# Mutating a nanobody against DNA mismatch repair protein MutT

Target, MutT: MKVSTLCYINDGFKTLMLHRTKKENDMHKGKWNGLGGKLESGESPEECVKREVFEESGLKISSPILRGIITFPEFDTQNDWLVFIYTTNKFKGKLIESDEGDLDWIPNQKINTLNLWEGDKIFMEWLQKEKFFSAKFIYKKGVLKNYNVIFY

Starting nanobody, numbered sequentially along the chain: QVQLQESGGGLVQAGGSLRLSCAASGRFSSLALVGWFRQAPGKEREFVTAINVYSDATNYADSVKGRFTISRDNAKNTAYLQMNSLKPEDTAVYYCAGTTTFATDTSSGWTYWGQGTQVTVSS

The predicted pose of the binder on its target:
Amino acid sequence: MKVSTLCYINDGFKTLMLHRTKKENDMHKGKWNGLGGKLESGESPEECVKREVFEESGLKISSPILRGIITFPEFDTQNDWLVFIYTTNKFKGKLIESDEGDLDWIPNQKINTLNLWEGDKIFMEWLQKEKFFSAKFIYKKGVLKNYNVIFY
Amino acid sequence: QVQLQESGGGLVQAGGSLRLSCAASGRFSSLALVGWFRQAPGKEREFVTAINVYSDATNYADSVKGRFTISRDNAKNTAYLQMNSLKPEDTAVYYCAGTTTFATDTSSGWTYWGQGTQVTVSS
């Protein structure tokens, strides 16, 4: 099982999104995502999300809020993925150029017009709720087949 | 929990000015946005303006740009709406609102609401 973080940095009106354009063997190529990556040995999810956001964007975030967790069975055909979903509106610094693609501040009302994973369109609506979520999203060949969610 | 309380509403002549205040209690530091909506009788509640409580980024409805200014005072845990060049069509109940996340320009997604304060602009 692979464990990762995903963070949506938001100034209240726009969300920082990454358009995955720069790596040849990227399963996300052409998609827009939040910022994140895999946990390293000995890291907590909070340590990971802060490190990955800084590495990818140059931004230093504080007080990331854990909104939920999502299991993606066999998302990359070989591994199950467990993803910790964060948001924050507390950030400092200047954007740097990302190795993985182009960073852009997207107006919140326009996010659903982007080329997102189908499941991302679903759980991103949950990010406005004040309830923690636990979900499972089942993809086959890049197509969302089913999902379920529990709100706490 | 955050409790929001508006003050400063009243009657003012067209062309005049008014300043609304929104005092937050409880966990104001947990908010991401504080803002203002307004509702005239028989109409839907509409977005006026909001400010990010951390970065001071702002957003304004087109109908109030250049006339209204939102600000905050960190020492007083209070947001302000300065309303200038008031018009009769600005007459409404003005609501302070807050959210811990992020929002669009609709009232859905805003969790905390004040009681409202009446603003009446006479011609």

All structures and binding outcomes here are computed predictions, not measurements.

## Trial 1: Ser29 to Arg, Thr58 to Arg, Thr104 to Tyr

These mutations, placed in the starting nanobody, shift predicted binding unfavorably. Thr104 in CDR3 rests against the target's Asn108 and Gln109, Thr58 in CDR2 grazes target Phe13, and Ser29 in CDR1 has no stable contact. The variant, with three bulkier side chains, cannot be placed reliably on the target, so the starting design stays.

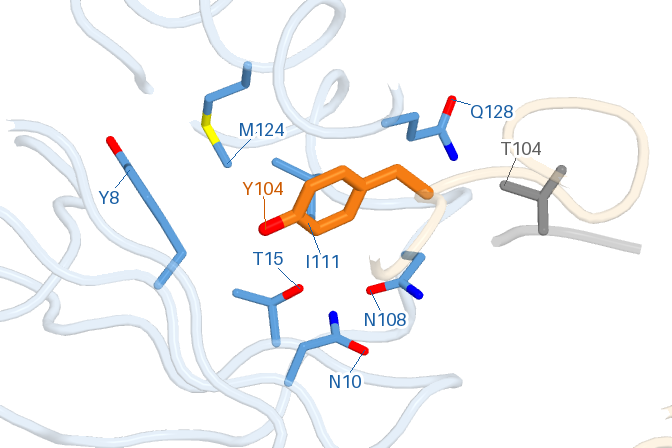
Thr104 to Tyr near target Asn108 and Ile111, overlaid on the earlier pose, with the old side chain gray, the new one orange and target residues blue. Only one of the repeated predictions is pictured each time, with dashes for its possible hydrogen bonds; the description keeps to bonds found in a majority of the models.

## Trial 2: Asn52 to Pro, Phe102 to Met, Thr104 to Pro

Predicted binding is reduced after these mutations, and they are dropped. Asn52 in CDR2 hydrogen bonds to the backbone of target Asp11, which proline's side chain cannot do. Phe102 in CDR3 packs against target Asn10, Gly12, Leu127 and Gln128. No dependable pose emerges, and any of the three changes could be responsible.

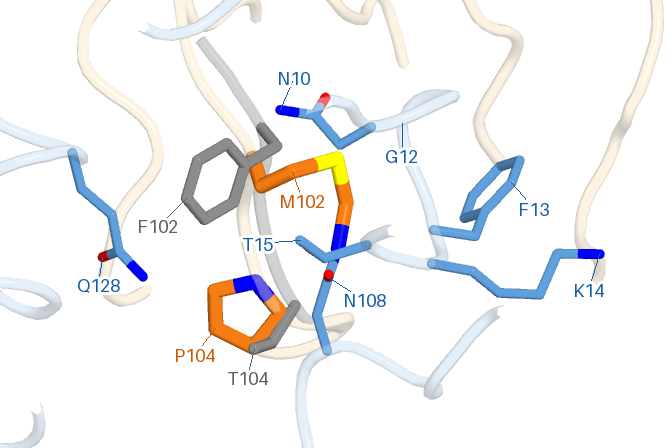
Phe102 to Met and Thr104 to Pro, with target Asn10, Gly12, Asn108 and Gln128.

## Trial 3: Thr104 to Ile

Binding after Thr104 to Ile is predicted to be weaker, with no clear pose, so threonine stays. Isoleucine keeps threonine's branching but is larger and lacks the hydroxyl. The target's polar Asn108 and Gln109 may prefer a small polar neighbor, which would also fit the tyrosine and proline variants.

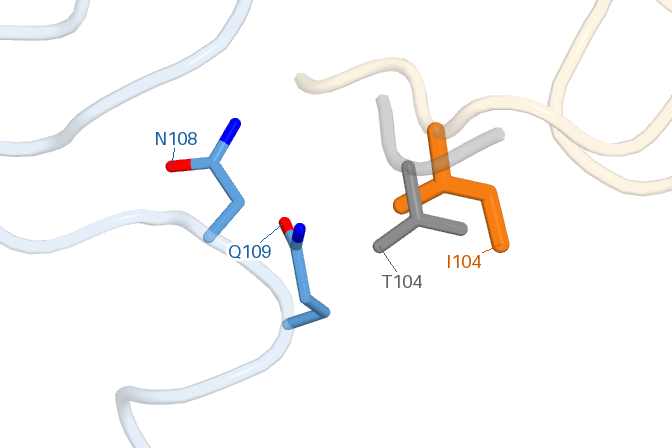
Thr104 to Ile beside target Asn108 and Gln109.

## Trial 4: Leu31 to Ile, Leu33 to Trp

This CDR1 pair moves modelled binding in an unfavorable direction and is discarded. Leu31 has no lasting contact, whereas Leu33 lies against target Gly12 and Phe13. Tryptophan may fit that loop poorly, but the variant's position is too uncertain to tell.

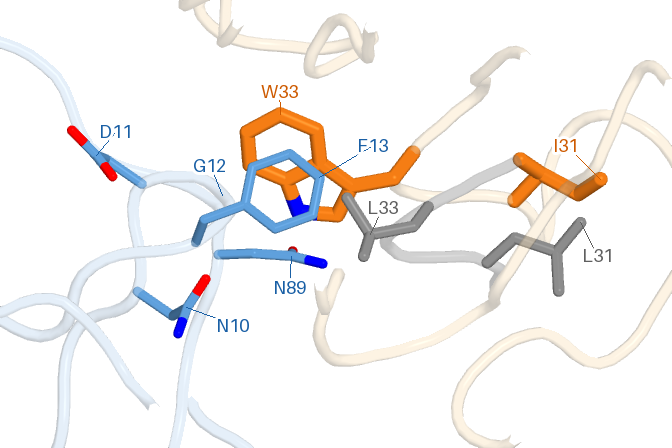
Leu33 to Trp and Leu31 to Ile, with target Gly12, Phe13 and Asn89.

## Trial 5: Phe102 to Gly

Predicted binding falls after Phe102 to Gly, so phenylalanine stays. Glycine removes the ring that bridges the target's Asn10 and Gly12 to its helical Leu127 and Gln128, and no reliable pose remains. As the only change, it suggests that this ring anchors CDR3.

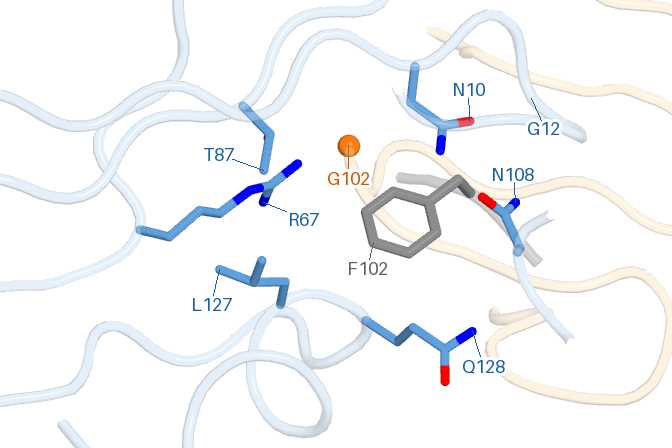
Phe102 to Gly, overlaid on the earlier pose, with target Asn10, Gly12, Leu127 and Gln128.

## Trial 6: Leu31 to His, Phe102 to Leu

Binding after these mutations is computed to be weaker, and neither is kept. Leucine preserves hydrophobicity at 102 but lacks a broad, flat face to lay against target Leu127 and Gln128. That may explain the unresolved pose, although His31 could contribute.

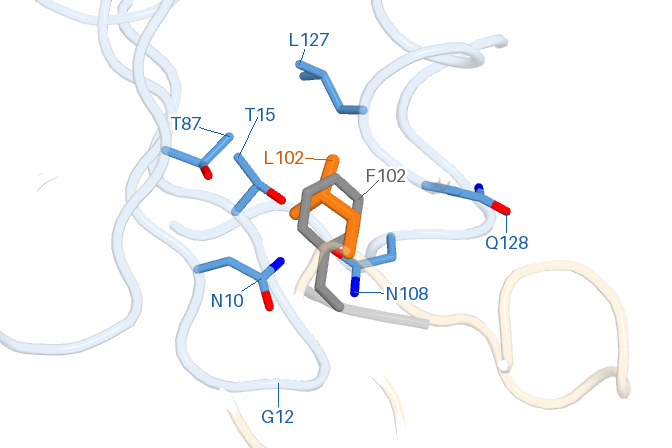
Phe102 to Leu among target Asn10, Gly12, Leu127 and Gln128.

## Trial 7: Asn59 to Phe, Tyr112 to Asn

Placed in the best design so far, this pair shifts predicted binding unfavorably and is set aside. Asn59 in CDR2 touches target Phe13, while Tyr112 in CDR3 both packs against and hydrogen bonds to target Glu130. The shorter asparagine may not reach that glutamate, and the pose is too doubtful to show whether Phe59 stacks on Phe13.

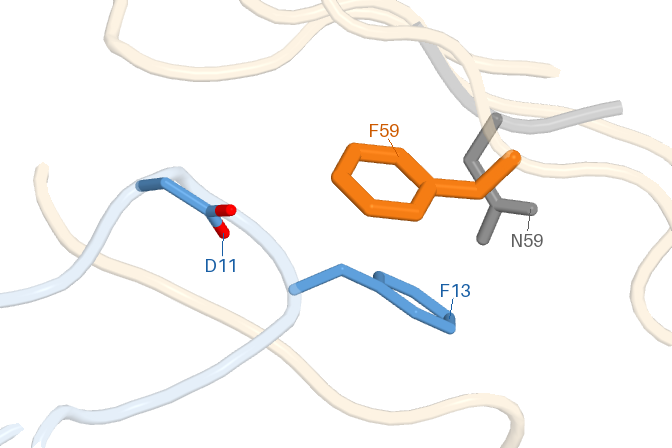
Asn59 to Phe near target Asp11 and Phe13.

## Trial 8: Leu33 to Arg, Asn52 to Trp, Tyr54 to Ile

Modelled binding is reduced after these mutations, which are not retained. They put a charge beside target Phe13, replace the amide that bonds to target Asp11, and remove the CDR2 ring resting on target Lys90. Without a trustworthy pose, their effects cannot be separated.

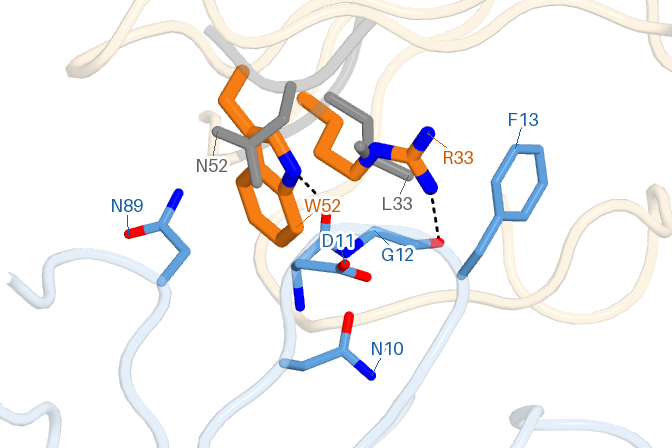
Asn52 to Trp and Leu33 to Arg, with target Asp11, Gly12 and Phe13.

## Trial 9: Thr58 to Phe, Thr101 to Tyr, Ala103 to Tyr

Binding with these three aromatics is predicted to be weaker, so they are dropped. In CDR3, Thr101 touches target Gln128, and the backbone of Ala103 hydrogen bonds to target Gly12 and Asn108. Large rings might disturb this close approach, and the variant finds no convincing placement.

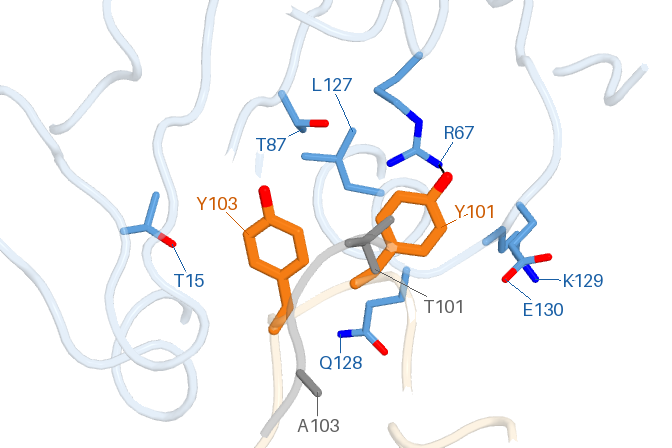
Thr101 to Tyr and Ala103 to Tyr, with target Thr15, Leu127 and Gln128.

## Trial 10: Leu33 to Arg, Phe102 to Met, Thr111 to Asn

These mutations shift computed binding unfavorably and are left behind. Thr111 in CDR3 only brushes target Glu130, but Leu33 and Phe102 both pack against target Gly12. Swapping both for flexible chains plausibly loosens the fit, though no firm pose is available to confirm it.

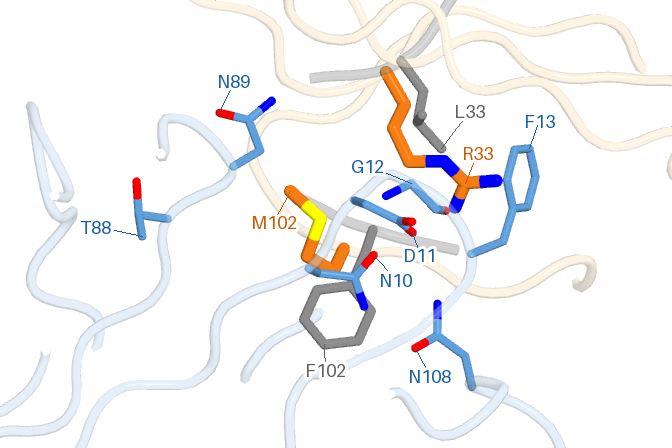
Phe102 to Met and Leu33 to Arg, with target Asn10, Gly12 and Phe13.

## Trial 11: Leu33 to Gln, Thr101 to Trp, Ala103 to Tyr

Predicted binding declines after these mutations, and the design stays as it was. Glutamine makes the contact with target Phe13 more polar, while two rings again enter CDR3 near target Gln128 and Asn108. Either could account for the uncertain pose.

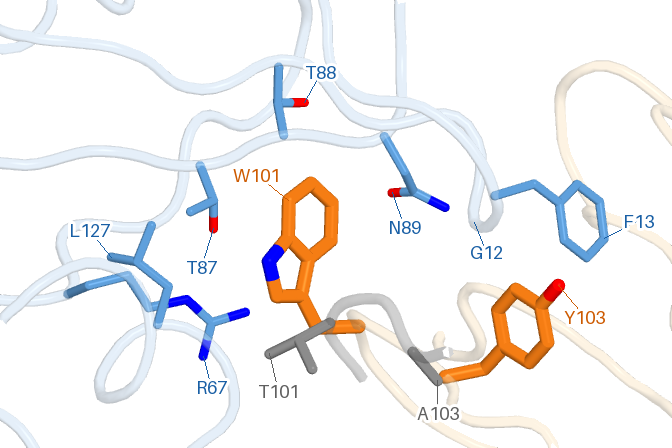
Thr101 to Trp and Ala103 to Tyr, with target Gly12, Thr87 and Leu127.

## Trial 12: Leu33 to Ser, Asn52 to Ile

Binding after this pair is expected to be weaker, and it is discarded. Serine offers target Phe13 little nonpolar surface, and isoleucine's side chain cannot hydrogen bond to target Asp11. Two holds on the same loop are probably lost, and the pose is ill defined.

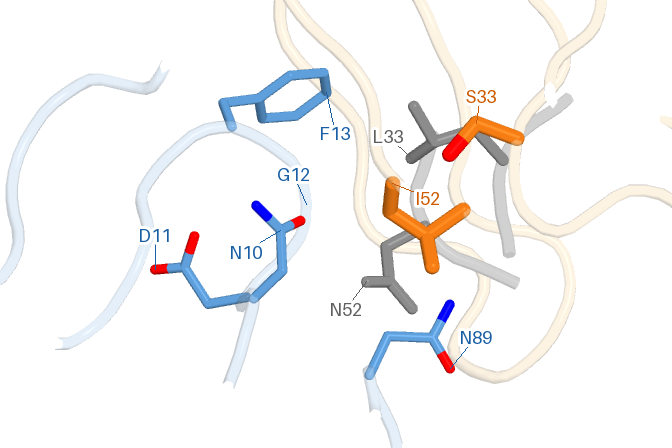
Asn52 to Ile and Leu33 to Ser, with target Asp11, Gly12 and Phe13.

## Trial 13: Ala32 to Gly, Leu33 to Tyr, Ala50 to Pro

Together these mutations shift predicted binding unfavorably, and none is kept. Ala32 in CDR1 skims target Asn89, while Leu33 and Ala50 of CDR2 both meet target Phe13. Glycine and proline may alter the backbone that presents these contacts, but no credible pose identifies the cause.

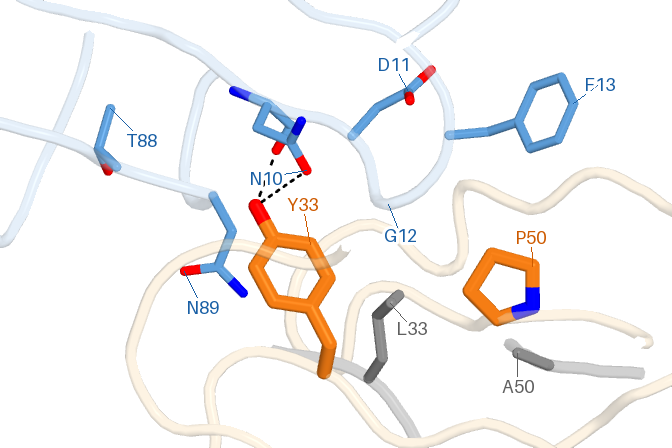
Leu33 to Tyr and Ala50 to Pro, with target Gly12, Phe13 and Asn89.

## Trial 14: Tyr54 to Arg

Predicted binding improves after Tyr54 to Arg, and this variant becomes the best design so far. Tyrosine packs against target Lys90, whereas arginine places a positive charge near that positive lysine. Like charges normally repel, so the contacts do not explain the gain.

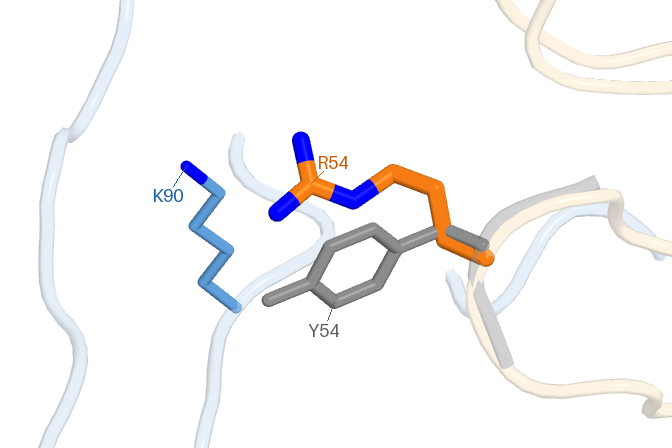
Tyr54 to Arg beside target Lys90, with the old binder overlaid on the new pose.

## Trial 15: Ala32 to Tyr, Ser55 to Gly, Thr101 to Ile

Binding after these mutations is predicted to be stronger than with Arg54 alone, and all three are carried forward. Ala32 has no stable contact, but Tyr32 packs against target Asn10, Gly12, Thr88 and Asn89 and hydrogen bonds to Thr87 and the Thr88 backbone. Ile101 trades threonine's contacts with target Gln128, including a hydrogen bond, for packing on Asn10, Thr87 and Leu127. Position 55 in CDR2 holds no contact either way.

The neighbors adjust too. Asn52 gains contact with target Phe13, and Arg54 reaches target Asp11 and bonds to the Phe91 backbone. Phe102 leaves target Asn10 and Gly12, and Ala103 loses its bond to Gly12. Fuller coverage around target Thr87 probably outweighs these losses, though no single mutation can be credited.

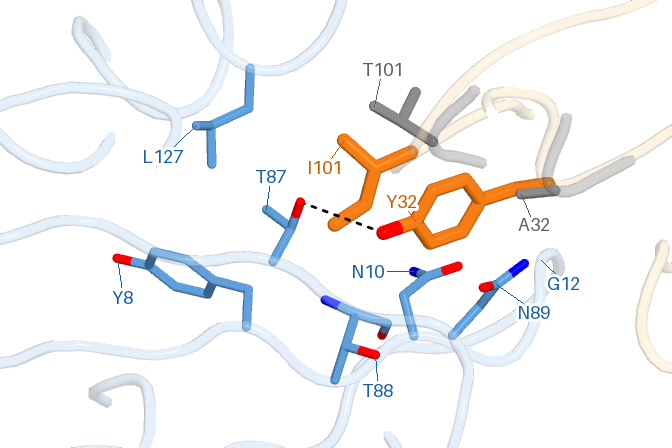
Thr101 to Ile and Ala32 to Tyr among target Asn10, Thr87, Thr88 and Leu127, with the old binder overlaid on the new pose.

## Trial 16: Leu31 to Phe

Leu31 to Phe, placed in the best design so far, shifts predicted binding unfavorably, so leucine stays. Both side chains merely graze target Asn89, and Asn52 loses its packing on target Phe13. The effect may be indirect, through the shape of CDR1.

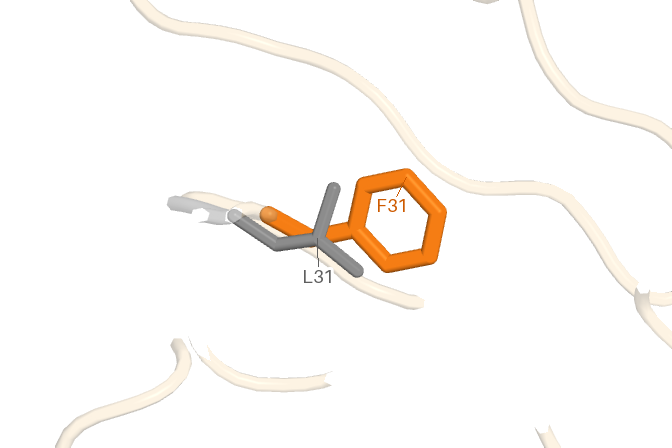
Leu31 to Phe, with no target residue close enough to draw.

## Trial 17: Thr100 to Arg, Ile101 to Thr, Phe102 to Ile

Modelled binding is reduced after these CDR3 mutations, and they are dropped. Arg100 gives up threonine's bond to the target's Gln128 backbone for a salt bridge with Glu130 and a backbone bond to target Arg67. Thr101 now bonds to Gln128 but leaves target Asn10 and Thr87.

Phe102 packs among target Thr15, Ile111, Met124, Leu127 and Gln128, whereas Ile102 meets only Asn10 and Asn108. Tyr32 and Arg54 also lose packing. The new polar contacts apparently cannot repay the lost hydrophobic fit.

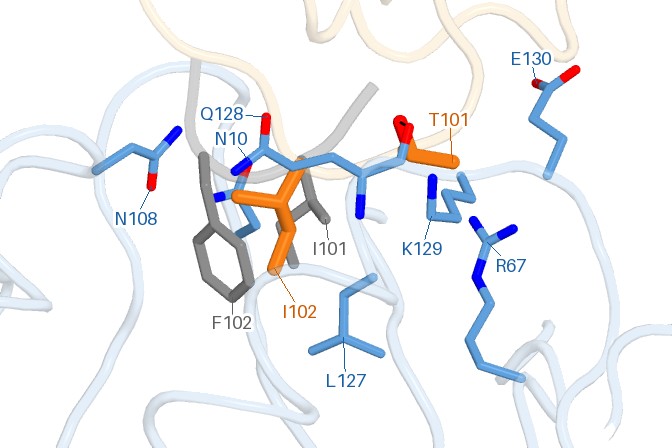
Phe102 to Ile and Ile101 to Thr, with target Asn10, Asn108, Leu127 and Gln128.

## Trial 18: Ser108 to Gly, Gly109 to Ser

Binding after this CDR3 swap is predicted to be far stronger, and both mutations are kept. The binder's Gly109 only brushes target Gln128, and neither new residue makes a lasting contact, so contacts here do not explain the gain. Moving the flexible glycine may help the loop adopt its bound shape.

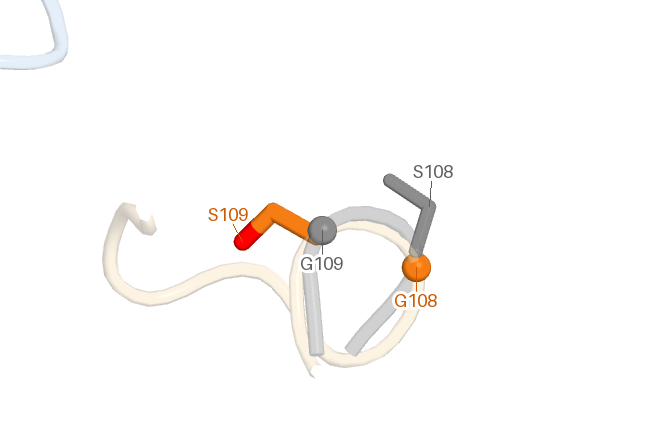
Gly109 to Ser and Ser108 to Gly, with no target residue close enough to draw.

## What MutT wants from a binder

The best design overall carries Tyr32, Arg54, Gly55, Ile101, Gly108 and Ser109. It has a confidently modelled interface and is predicted to bind far better than the start.

Final nanobody: QVQLQESGGGLVQAGGSLRLSCAASGRFSSLYLVGWFRQAPGKEREFVTAINVRGDATNYADSVKGRFTISRDNAKNTAYLQMNSLKPEDTAVYYCAGTTIFATDTSGSWTYWGQGTQVTVSS

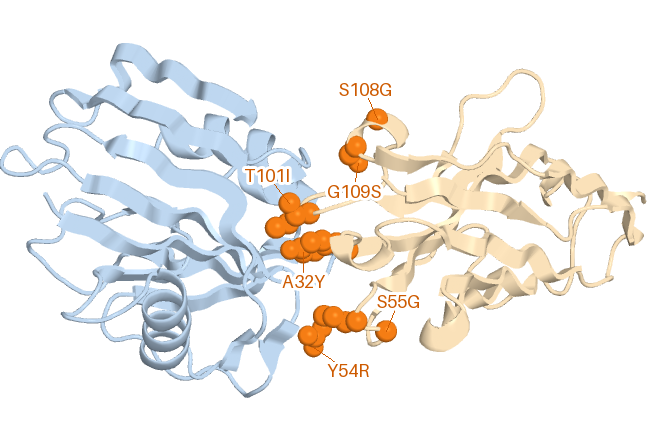
The final complex, with the target pale blue, the binder pale orange and side chains that differ from the start as orange spheres.

The predictions favor an aromatic anchor at binder position 102, where phenylalanine sits among target Tyr8, Thr15, Ile111, Met124, Leu127 and Gln128. Beside it, they favor hydrophobic Ile101 together with Tyr32, whose ring and hydroxyl suit the partly polar surface around target Asn10 and Thr87. Target Phe13 is cradled by the modest side chains of Leu33, Ala50, Asn52, Ala57 and Asn59.

Polar groups complete the modelled interface. Asn52 bonds to the target's Asp11 backbone, and the long Arg54 to the backbones of Asn89 and Phe91. Ser30 and Tyr112 bond to target Glu130, Thr100 to the Gln128 backbone, and the Ala103 backbone to target Asn108. Small, polar Thr104 suits the target's Asn108 and Gln109, while the binder's Gly108 and Ser109 are favored as a pair, perhaps for loop shape.

The predictions argue against removing the ring at 102 or placing isoleucine at 104 or phenylalanine at 31. Replacing Leu33, Asn52 or Ala103 also looks unfavorable, although those positions were changed only alongside others.